Shaping a minibinder against Cmr5

A protein surface that mixes charged side chains with small nonpolar patches poses a chemical problem: a binder must cover the patches while giving each charge it buries a partner to replace water. Our site is of this kind, formed by helices and loops of Cmr5, a type III-B CRISPR-associated protein from cyanobacteria.

The target sequence is MGGYVIECSLKSLICDREGKTNFKDTRVFKQGLSGSQLHSLSKLLETVPALQRAIELDRTNRYRDAWNTVSDIWRNDSLRYSDKMGDKQESQRFIKAIKVLHRFILDQQGETS

The starting 94-residue minibinder is SLPPRLRLEDADGNPIDLPAESEIRREAERAARIPSLDAAAREFRRILRLHASALGLDEPGSEARLTITAEGRTVTLTARRTPDDRLRITTTEN

Computed backbone of the complex, before any changes:
Amino acid sequence: MGGYVIECSLKSLICDREGKTNFKDTRVFKQGLSGSQLHSLSKLLETVPALQRAIELDRTNRYRDAWNTVSDIWRNDSLRYSDKMGDKQESQRFIKAIKVLHRFILDQQGETS
Amino acid sequence: SLPPRLRLEDADGNPIDLPAESEIRREAERAARIPSLDAAAREFRRILRLHASALGLDEPGSEARLTITAEGRTVTLTARRTPDDRLRITTTEN
Repeated sequence: MGGYVIECSLKSLICDREGKTNFKDTRVFKQGLSGSQLHSLSKLLETVPALQRAIELDRTNRYRDAWNTVSDIWRNDSLRYSDKMGDKQESQRFIKAIKVLHRFILDQQGETS
Repeated sequence: SLPPRLRLEDADGNPIDLPAESEIRREAERAARIPSLDAAAREFRRILRLHASALGLDEPGSEARLTITAEGRTVTLTARRTPDDRLRITTTEN
């Protein structure tokens, strides 16, 4: 659930940057990613280099730490998501990281006026 | 010609100090030299959004104002973390 929020947020940002309402109409979808890559947070982030750089160069480490936390837990498919969430402290770290990243991605979307 | 003057302030009007070699300062100075005022403003909005946490925009009610003065014109961008935890940026020109 948590990683899906970030996946959807990245796809929404890509739509916003390309001026599309549907991800399937984006250049990223049509020309870049295929199959399981459409669900890979790392592959999606690579399609937004300015955001990737911002996470990598973040002097506060706030976004980098959040990204690493989410990517580590979400990428561990052999460790079931529910197993990770059984540890209360790990669950709280994951949810906090999701909130941080989600807001950061939403902040990047432009508003007219 | 004179270089653009950049001023960055919090909600109380206190200067927000950035390290001399910060990426934010470099990006802002580069954007200040964009001839099109509309294009410069778009770039300043991108910079404020990308660096909101470093500018102190994490808590609801927090604010950062970027004022750019060049060639007798002043543009002010105000970024605010709203009560619903969204980032809102307004642009004012004089």

All structures and outcomes here come from comparing computed models of the interface, so none is a measurement. Each trial edits the best design so far and is judged against it. Target residues are identified as such; all others belong to the binder.

Trial 1, R81A+I89A, ranks far worse. Arg81, on strand 3, forms a salt bridge with the target's Asp107 and lies against its Arg103, while Ile89 on strand 4 has no steady contact. The variant has no reliable docking position. Losing the bridge is a plausible cause, though the edits are not separated.

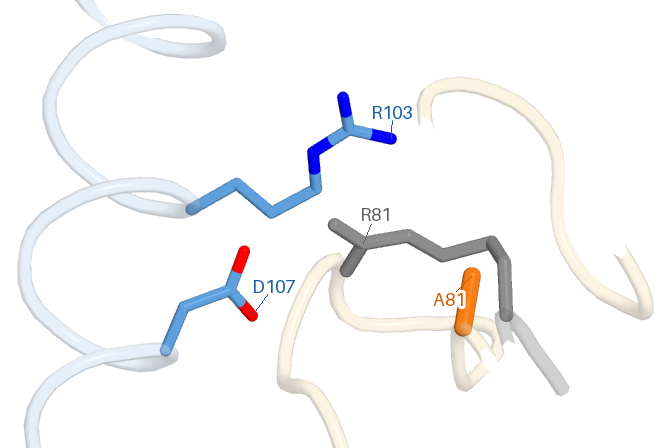
R81A on the earlier pose near target Arg103 and Asp107, with the old side chain gray, the new orange and the target blue. Each close-up shows one of several predicted models, with close polar atoms joined by dashes; only those that persist from model to model count as bonds in the text.

In trial 2, D85E+L87F scores far below the start. On strand 4, Asp85 pairs with the target's Arg103 and Leu87 rests against its Asp107. Both replacements keep the general chemistry but add size, and the placement becomes uncertain, perhaps because space here is tight.

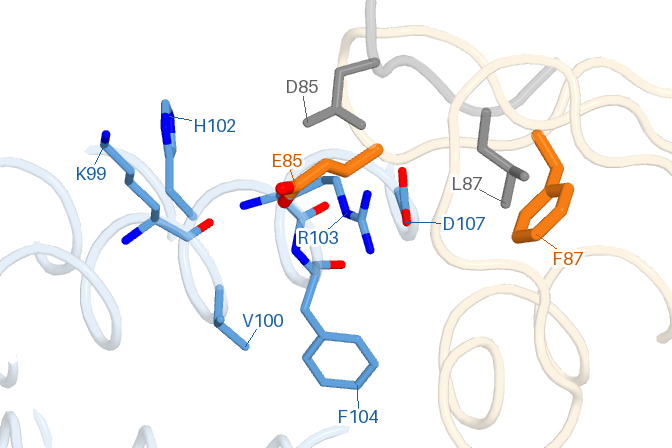
D85E+L87F on the earlier pose near target Arg103, Phe104 and Asp107.

Trial 3, L50W+S53Y, is predicted to impair binding. Leu50 and Ser53, on helix 2, touch the target's Ala54 and Tyr63 respectively. With large rings at both positions no dependable arrangement emerges, possibly because they hold the helix away.

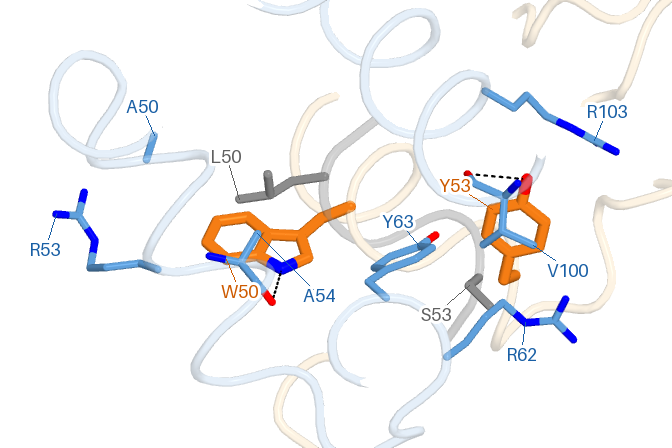
L50W+S53Y with target Ala54, Arg62 and Tyr63.

Trial 4, R49P+D58Y, ranks better. On helix 2, Pro49 gives up arginine's hydrogen bond to the target's Asp107 backbone, but lies against its Asp107 and Gln108 and keeps a backbone hydrogen bond to the latter. In a loop, Tyr58 trades aspartate's salt bridges with the target's Arg62 and Arg103 for packing against them.

Elsewhere, Glu23, Leu50 and Ser53 gain contacts with the target's Leu57, Ala50 and Thr60 respectively. A closer overall fit may outweigh the lost bridges. Both edits carry forward.

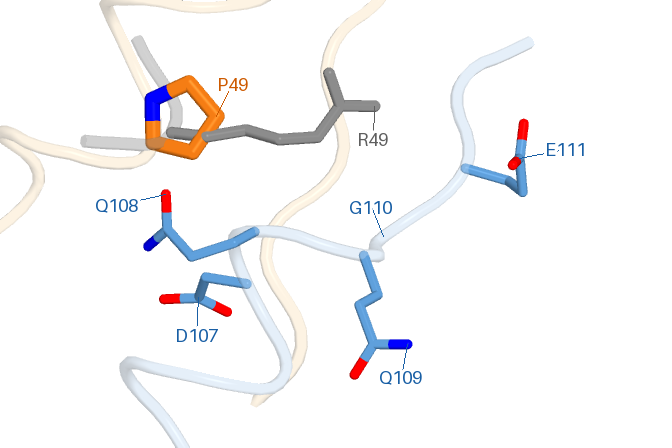
R49P with target Asp107, Gln108 and Gly110.

With P49D+D85E, trial 5 scores far below the best design so far and loses a trustworthy placement. Aspartate replaces a proline that touches the target's Asp107, inviting repulsion, while glutamate lengthens a partner of its Arg103. Either could be responsible.

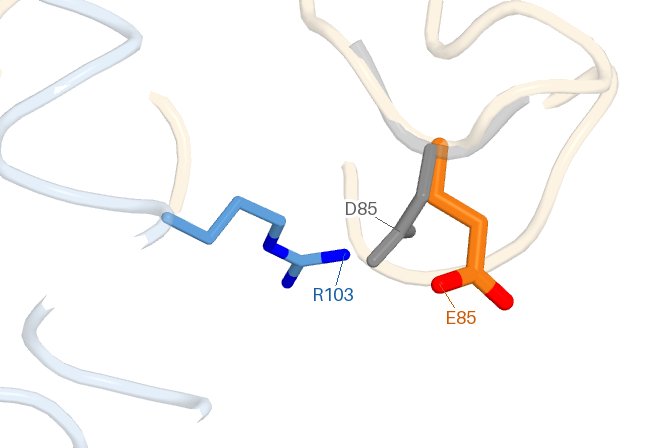
D85E on the earlier pose beside target Arg103.

Trial 6, A20L+R81K, ranks much worse, with no clear docking. Ala20, in a loop, only grazes the target's Arg59. Lysine keeps the charge at 81 but lacks arginine's flat, branched tip, which may matter between the target's Arg103 and Asp107. The added bulk at 20 could also contribute.

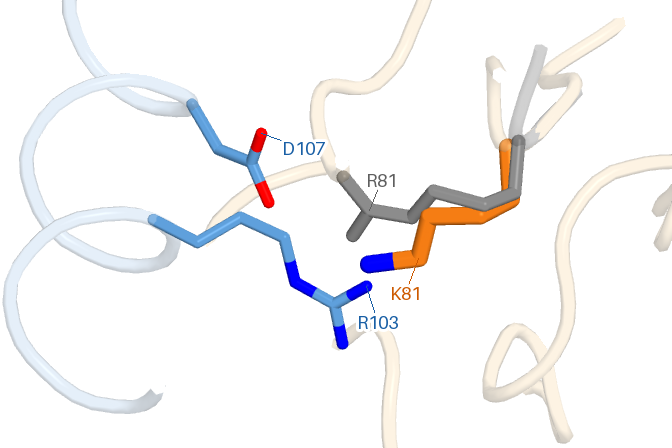
R81K on the earlier pose near target Arg103 and Asp107.

R45S+R81N, in trial 7, is predicted to impair binding severely. Arg45 on helix 2 hydrogen-bonds to the target's Thr112, and Arg81 bridges to its Asp107. Short, neutral replacements probably reach neither, and the complex is left poorly defined.

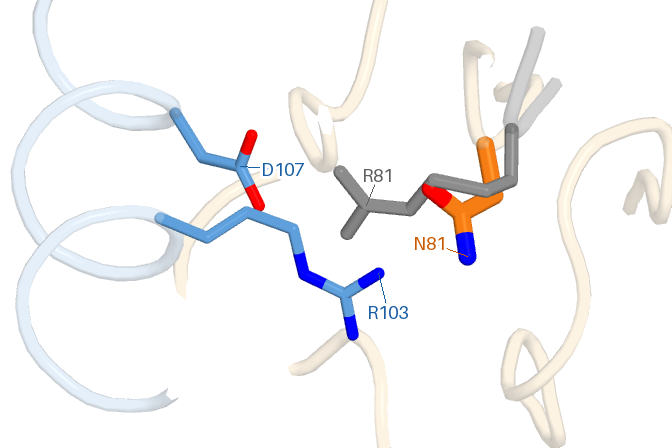
R81N on the earlier pose near target Arg103 and Asp107.

Trial 8, L50E+R88Y, also ranks far worse. Leu50 sits among the target's Ala50, Leu51, Ala54 and Gln108, whereas Arg88 on strand 4 only brushes its Glu111. No firm placement results, consistent with the cost of putting a charge into a largely nonpolar patch.

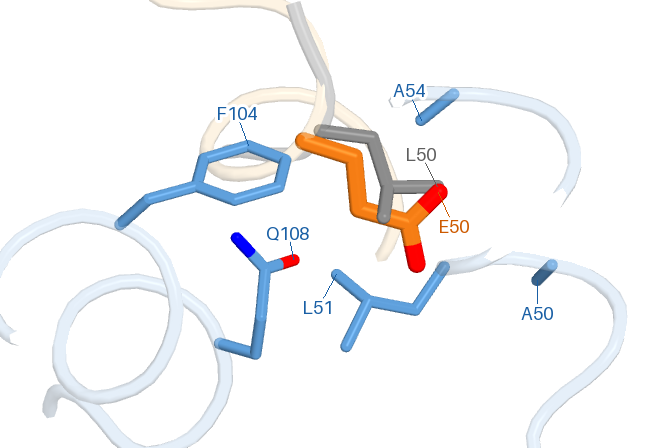
L50E on the earlier pose among target Ala50, Leu51, Ala54 and Gln108.

In trial 9, R26D+L50T scores far lower and docks uncertainly. Arg26 on helix 1 lies near the target's Arg53, so an acid there would remove a repulsion. Threonine at 50, however, is shorter and more polar than leucine and may underfill the patch.

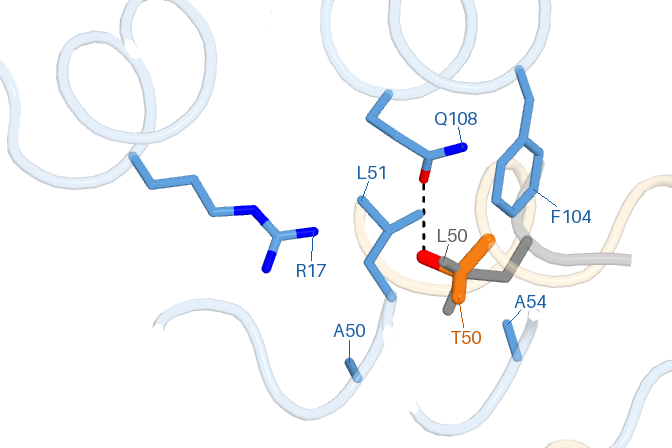
L50T with target Ala50, Leu51, Ala54 and Gln108.

Trial 10, L50F+I89T, is predicted to impair binding sharply, leaving no convincing arrangement. Ile89 had only skimmed the target's Thr112 and Ser113. Phenylalanine keeps position 50 nonpolar, so if that edit is responsible, shape matters as well as greasiness.

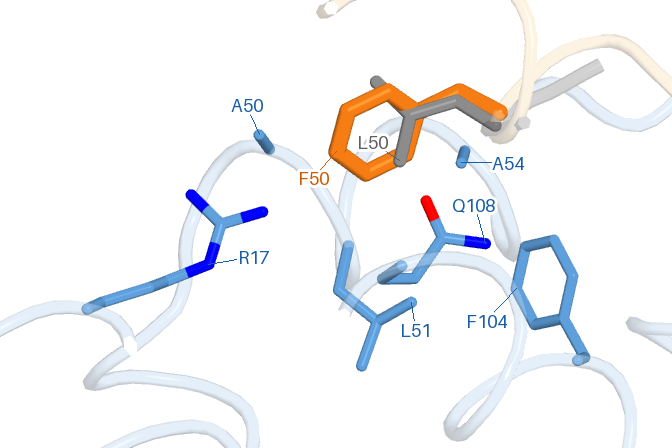
L50F with target Ala50, Leu51, Ala54 and Gln108.

For L50Y+R81Y, trial 11, the ranking is far worse. One tyrosine replaces leucine at the nonpolar patch, and the other removes the charge facing the target's Asp107. With both regions disturbed and the placement unresolved, their effects cannot be separated.

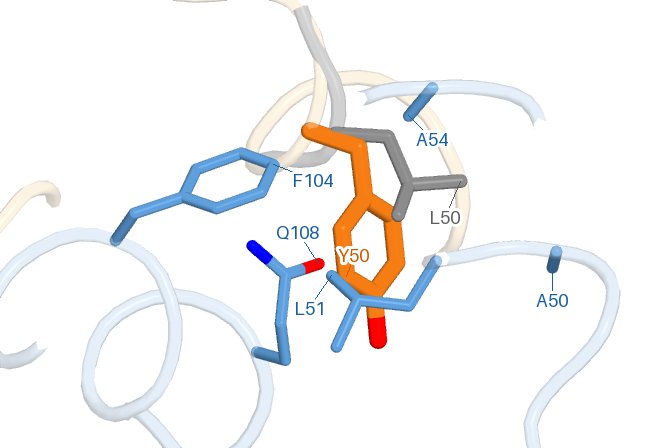
L50Y on the earlier pose among target Ala50, Leu51, Ala54 and Gln108.

Trial 12, Y58E+I89Q, is predicted to improve binding. Where tyrosine's ring packed, Glu58 forms salt bridges with the target's Arg62 and Arg103 and a hydrogen bond to its Tyr63. Glutamate plausibly combines aspartate's charge with more reach.

Gln89, replacing a marginal contact, pairs backbone to backbone with the target's Glu111 and Ser113, and Thr91 pairs likewise with that serine. Ser53 loses a hydrogen bond to the target's Arg62, and Arg46 now lies near its Arg17. Both edits are kept, and either may supply the gain.

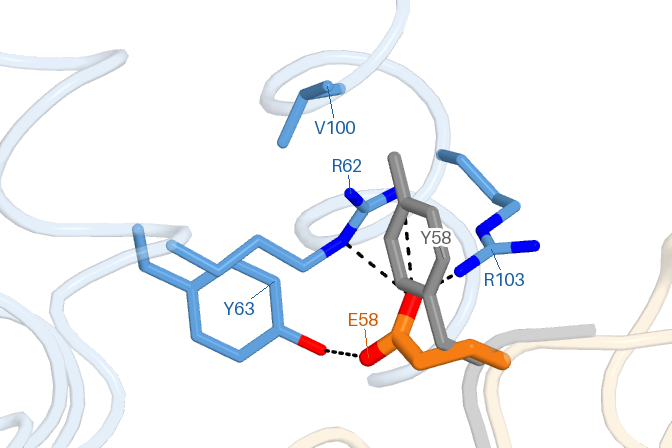
Y58E with target Arg62, Tyr63 and Arg103.

Trial 13, S53G+A54H, ranks about the same. Glycine gives up serine's hydrogen bond to the target's Thr60 and its packing on Thr60, Arg62 and Tyr63 there. His54 on helix 2, like the alanine before it, scarcely reaches the target. Small gains at Pro19 and Leu50 may compensate. Neither edit is kept.

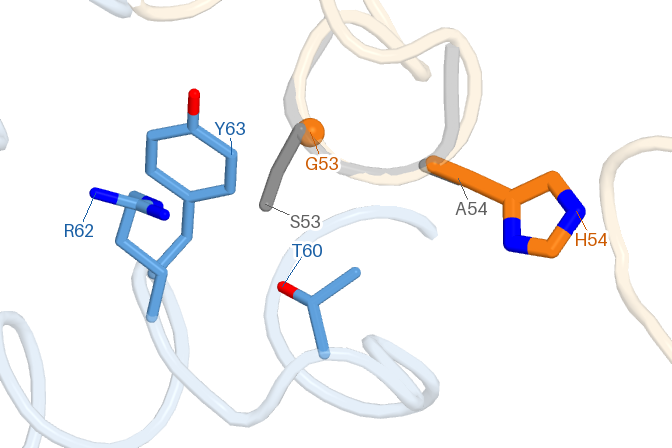
S53G+A54H with target Thr60, Arg62 and Tyr63.

In trial 14, P49L+R81Y scores far below the best design so far, without a settled position. Leucine changes the shape presented to the target's Asp107 and Gln108, and tyrosine again cannot supply Arg81's salt bridge.

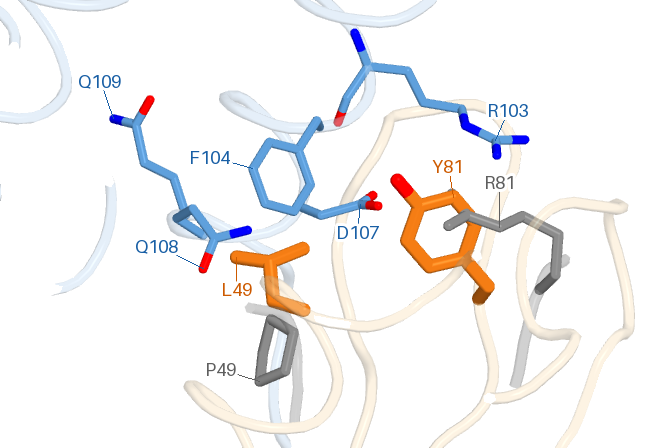
P49L+R81Y on the earlier pose near target Arg103, Asp107 and Gln108.

Trial 15, E23S+L50F, ranks far worse. On helix 1, serine loses Glu23's salt bridge with the target's Arg53 and its packing on the target's Leu57. Phe50 still touches the target's Ala50, Ala54 and Gln108 but misses its Leu51, and Pro49 loses its backbone hydrogen bond. The ring can evidently be accommodated, but seems to fit less well.

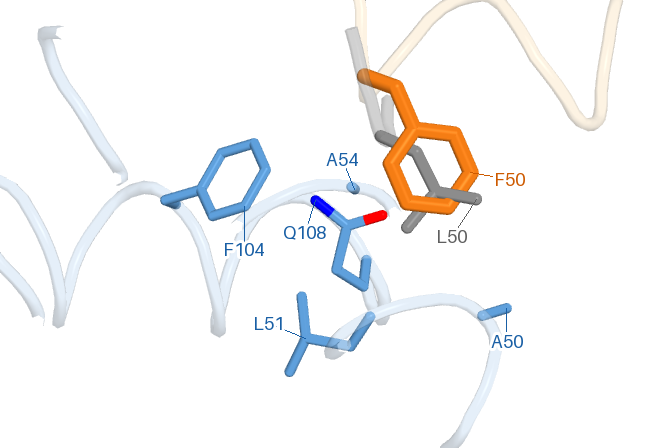
L50F with target Ala50, Leu51, Ala54 and Gln108.

R46Y+A52G, trial 16, is predicted to impair binding greatly, and the docking becomes unclear. On helix 2, Arg46 has only a like-charge neighbor in the target's Arg17, and Ala52 grazes its Tyr63 and Asp107. These contacts do not explain the result, although glycine can destabilize a helix.

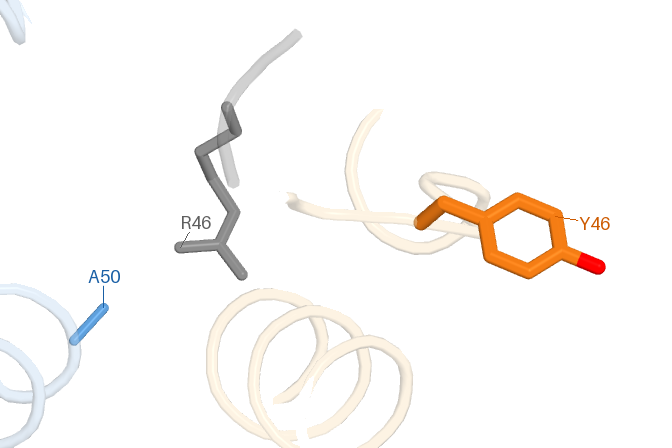
R46Y on the earlier pose near target Ala50.

Trial 17, E23H+R26E, scores above the best design so far. His23 gives up the salt bridge but lies against the target's Arg53 and Leu57. Glu26 makes no steady contact, yet it removes a positive charge from beside that arginine. Packing, relieved repulsion or both may account for the gain, which comes despite Thr91 losing its backbone pairing. Both edits carry forward.

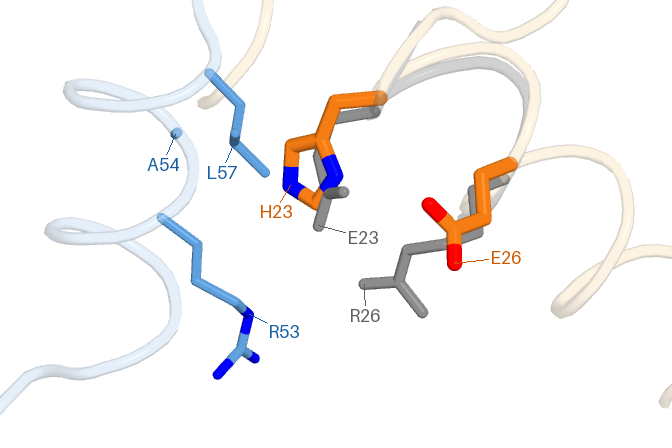
E23H+R26E with target Arg53, Ala54 and Leu57.

Trial 18, E21S+R88F, ranks much worse and has no credible placement. Glu21, in a loop, lightly touches the target's Arg59, and Arg88 its Glu111 and Ser113. Such slight contacts explain little, though each edit removes a charge near an opposite one.

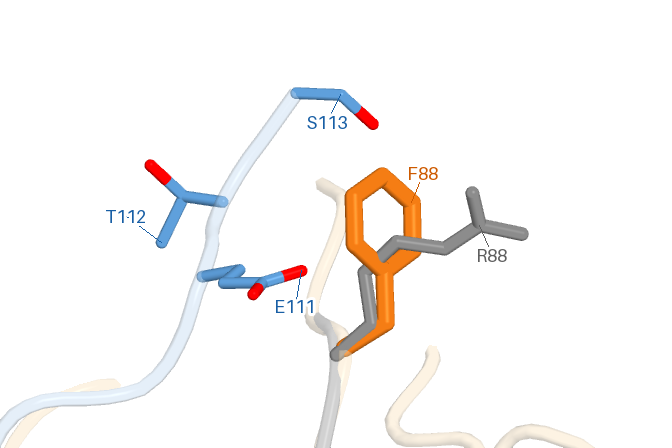
R88F on the earlier pose near target Glu111, Thr112 and Ser113.

In trial 19, P49R+Q89L scores far lower. Arg49 hydrogen-bonds to the backbone of the target's Asp107 and Gln109, but Leu89 loses the backbone pairing with its Glu111 and Ser113. Leu50 also slips off the target's Gln108, and Ser53 off its Thr60. The new bonds apparently cannot offset a looser fit elsewhere.

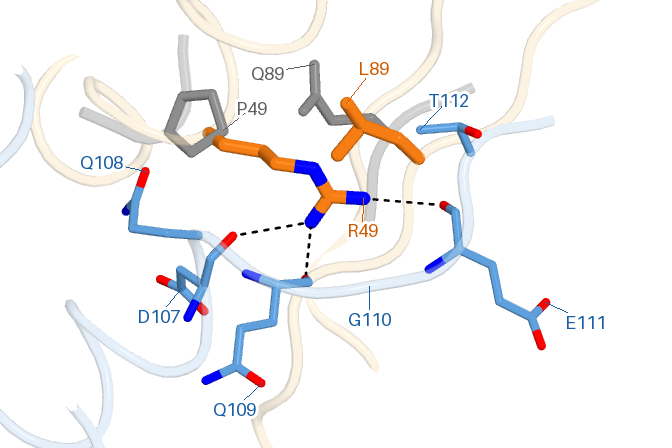
P49R+Q89L with target Asp107, Gln108, Gln109 and Glu111.

The overall best design comes from trial 17. It carries E23H+R26E+R49P+D58E+I89Q, ranks far better than the start and has a confidently predicted interface.

Its sequence is SLPPRLRLEDADGNPIDLPAESHIREEAERAARIPSLDAAAREFRRILPLHASALGLEEPGSEARLTITAEGRTVTLTARRTPDDRLRQTTTEN

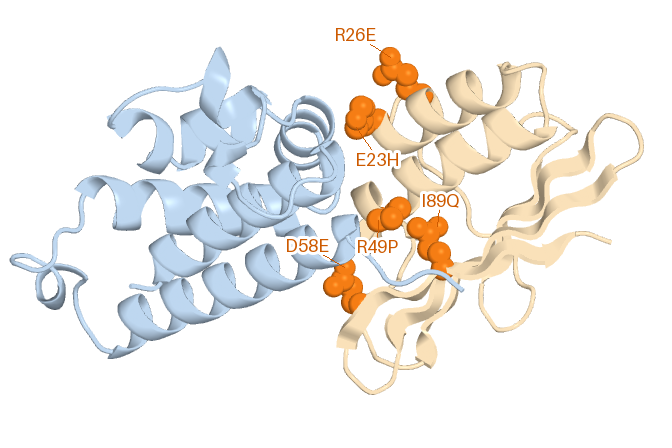
The final complex, with the target pale blue, the binder pale orange and side chains changed from the start as orange spheres.

What does this target want? Because edits came in pairs, each preference is an inference. The predictions favor leucine at binder position 50 against the target's Ala50, Leu51 and Ala54, with compact Pro49 against its Gln108. They favor acids, Glu58 and Asp85, around the target's Arg103, with Glu58 also reaching its Arg62, and Arg81 and Leu87 at its Asp107. At the edges, they favor His23 on the target's Arg53 and Leu57, no positive charge at 26, and Gln89 with its backbone paired to the target's tail. Position 53 appears to accept a small residue, serine or glycine.

The predictions argue against aromatic, charged or short polar side chains at 50, against lengthening Asp85, and against replacing Arg81, even with lysine. They favor a fit across the whole site over any single added bond.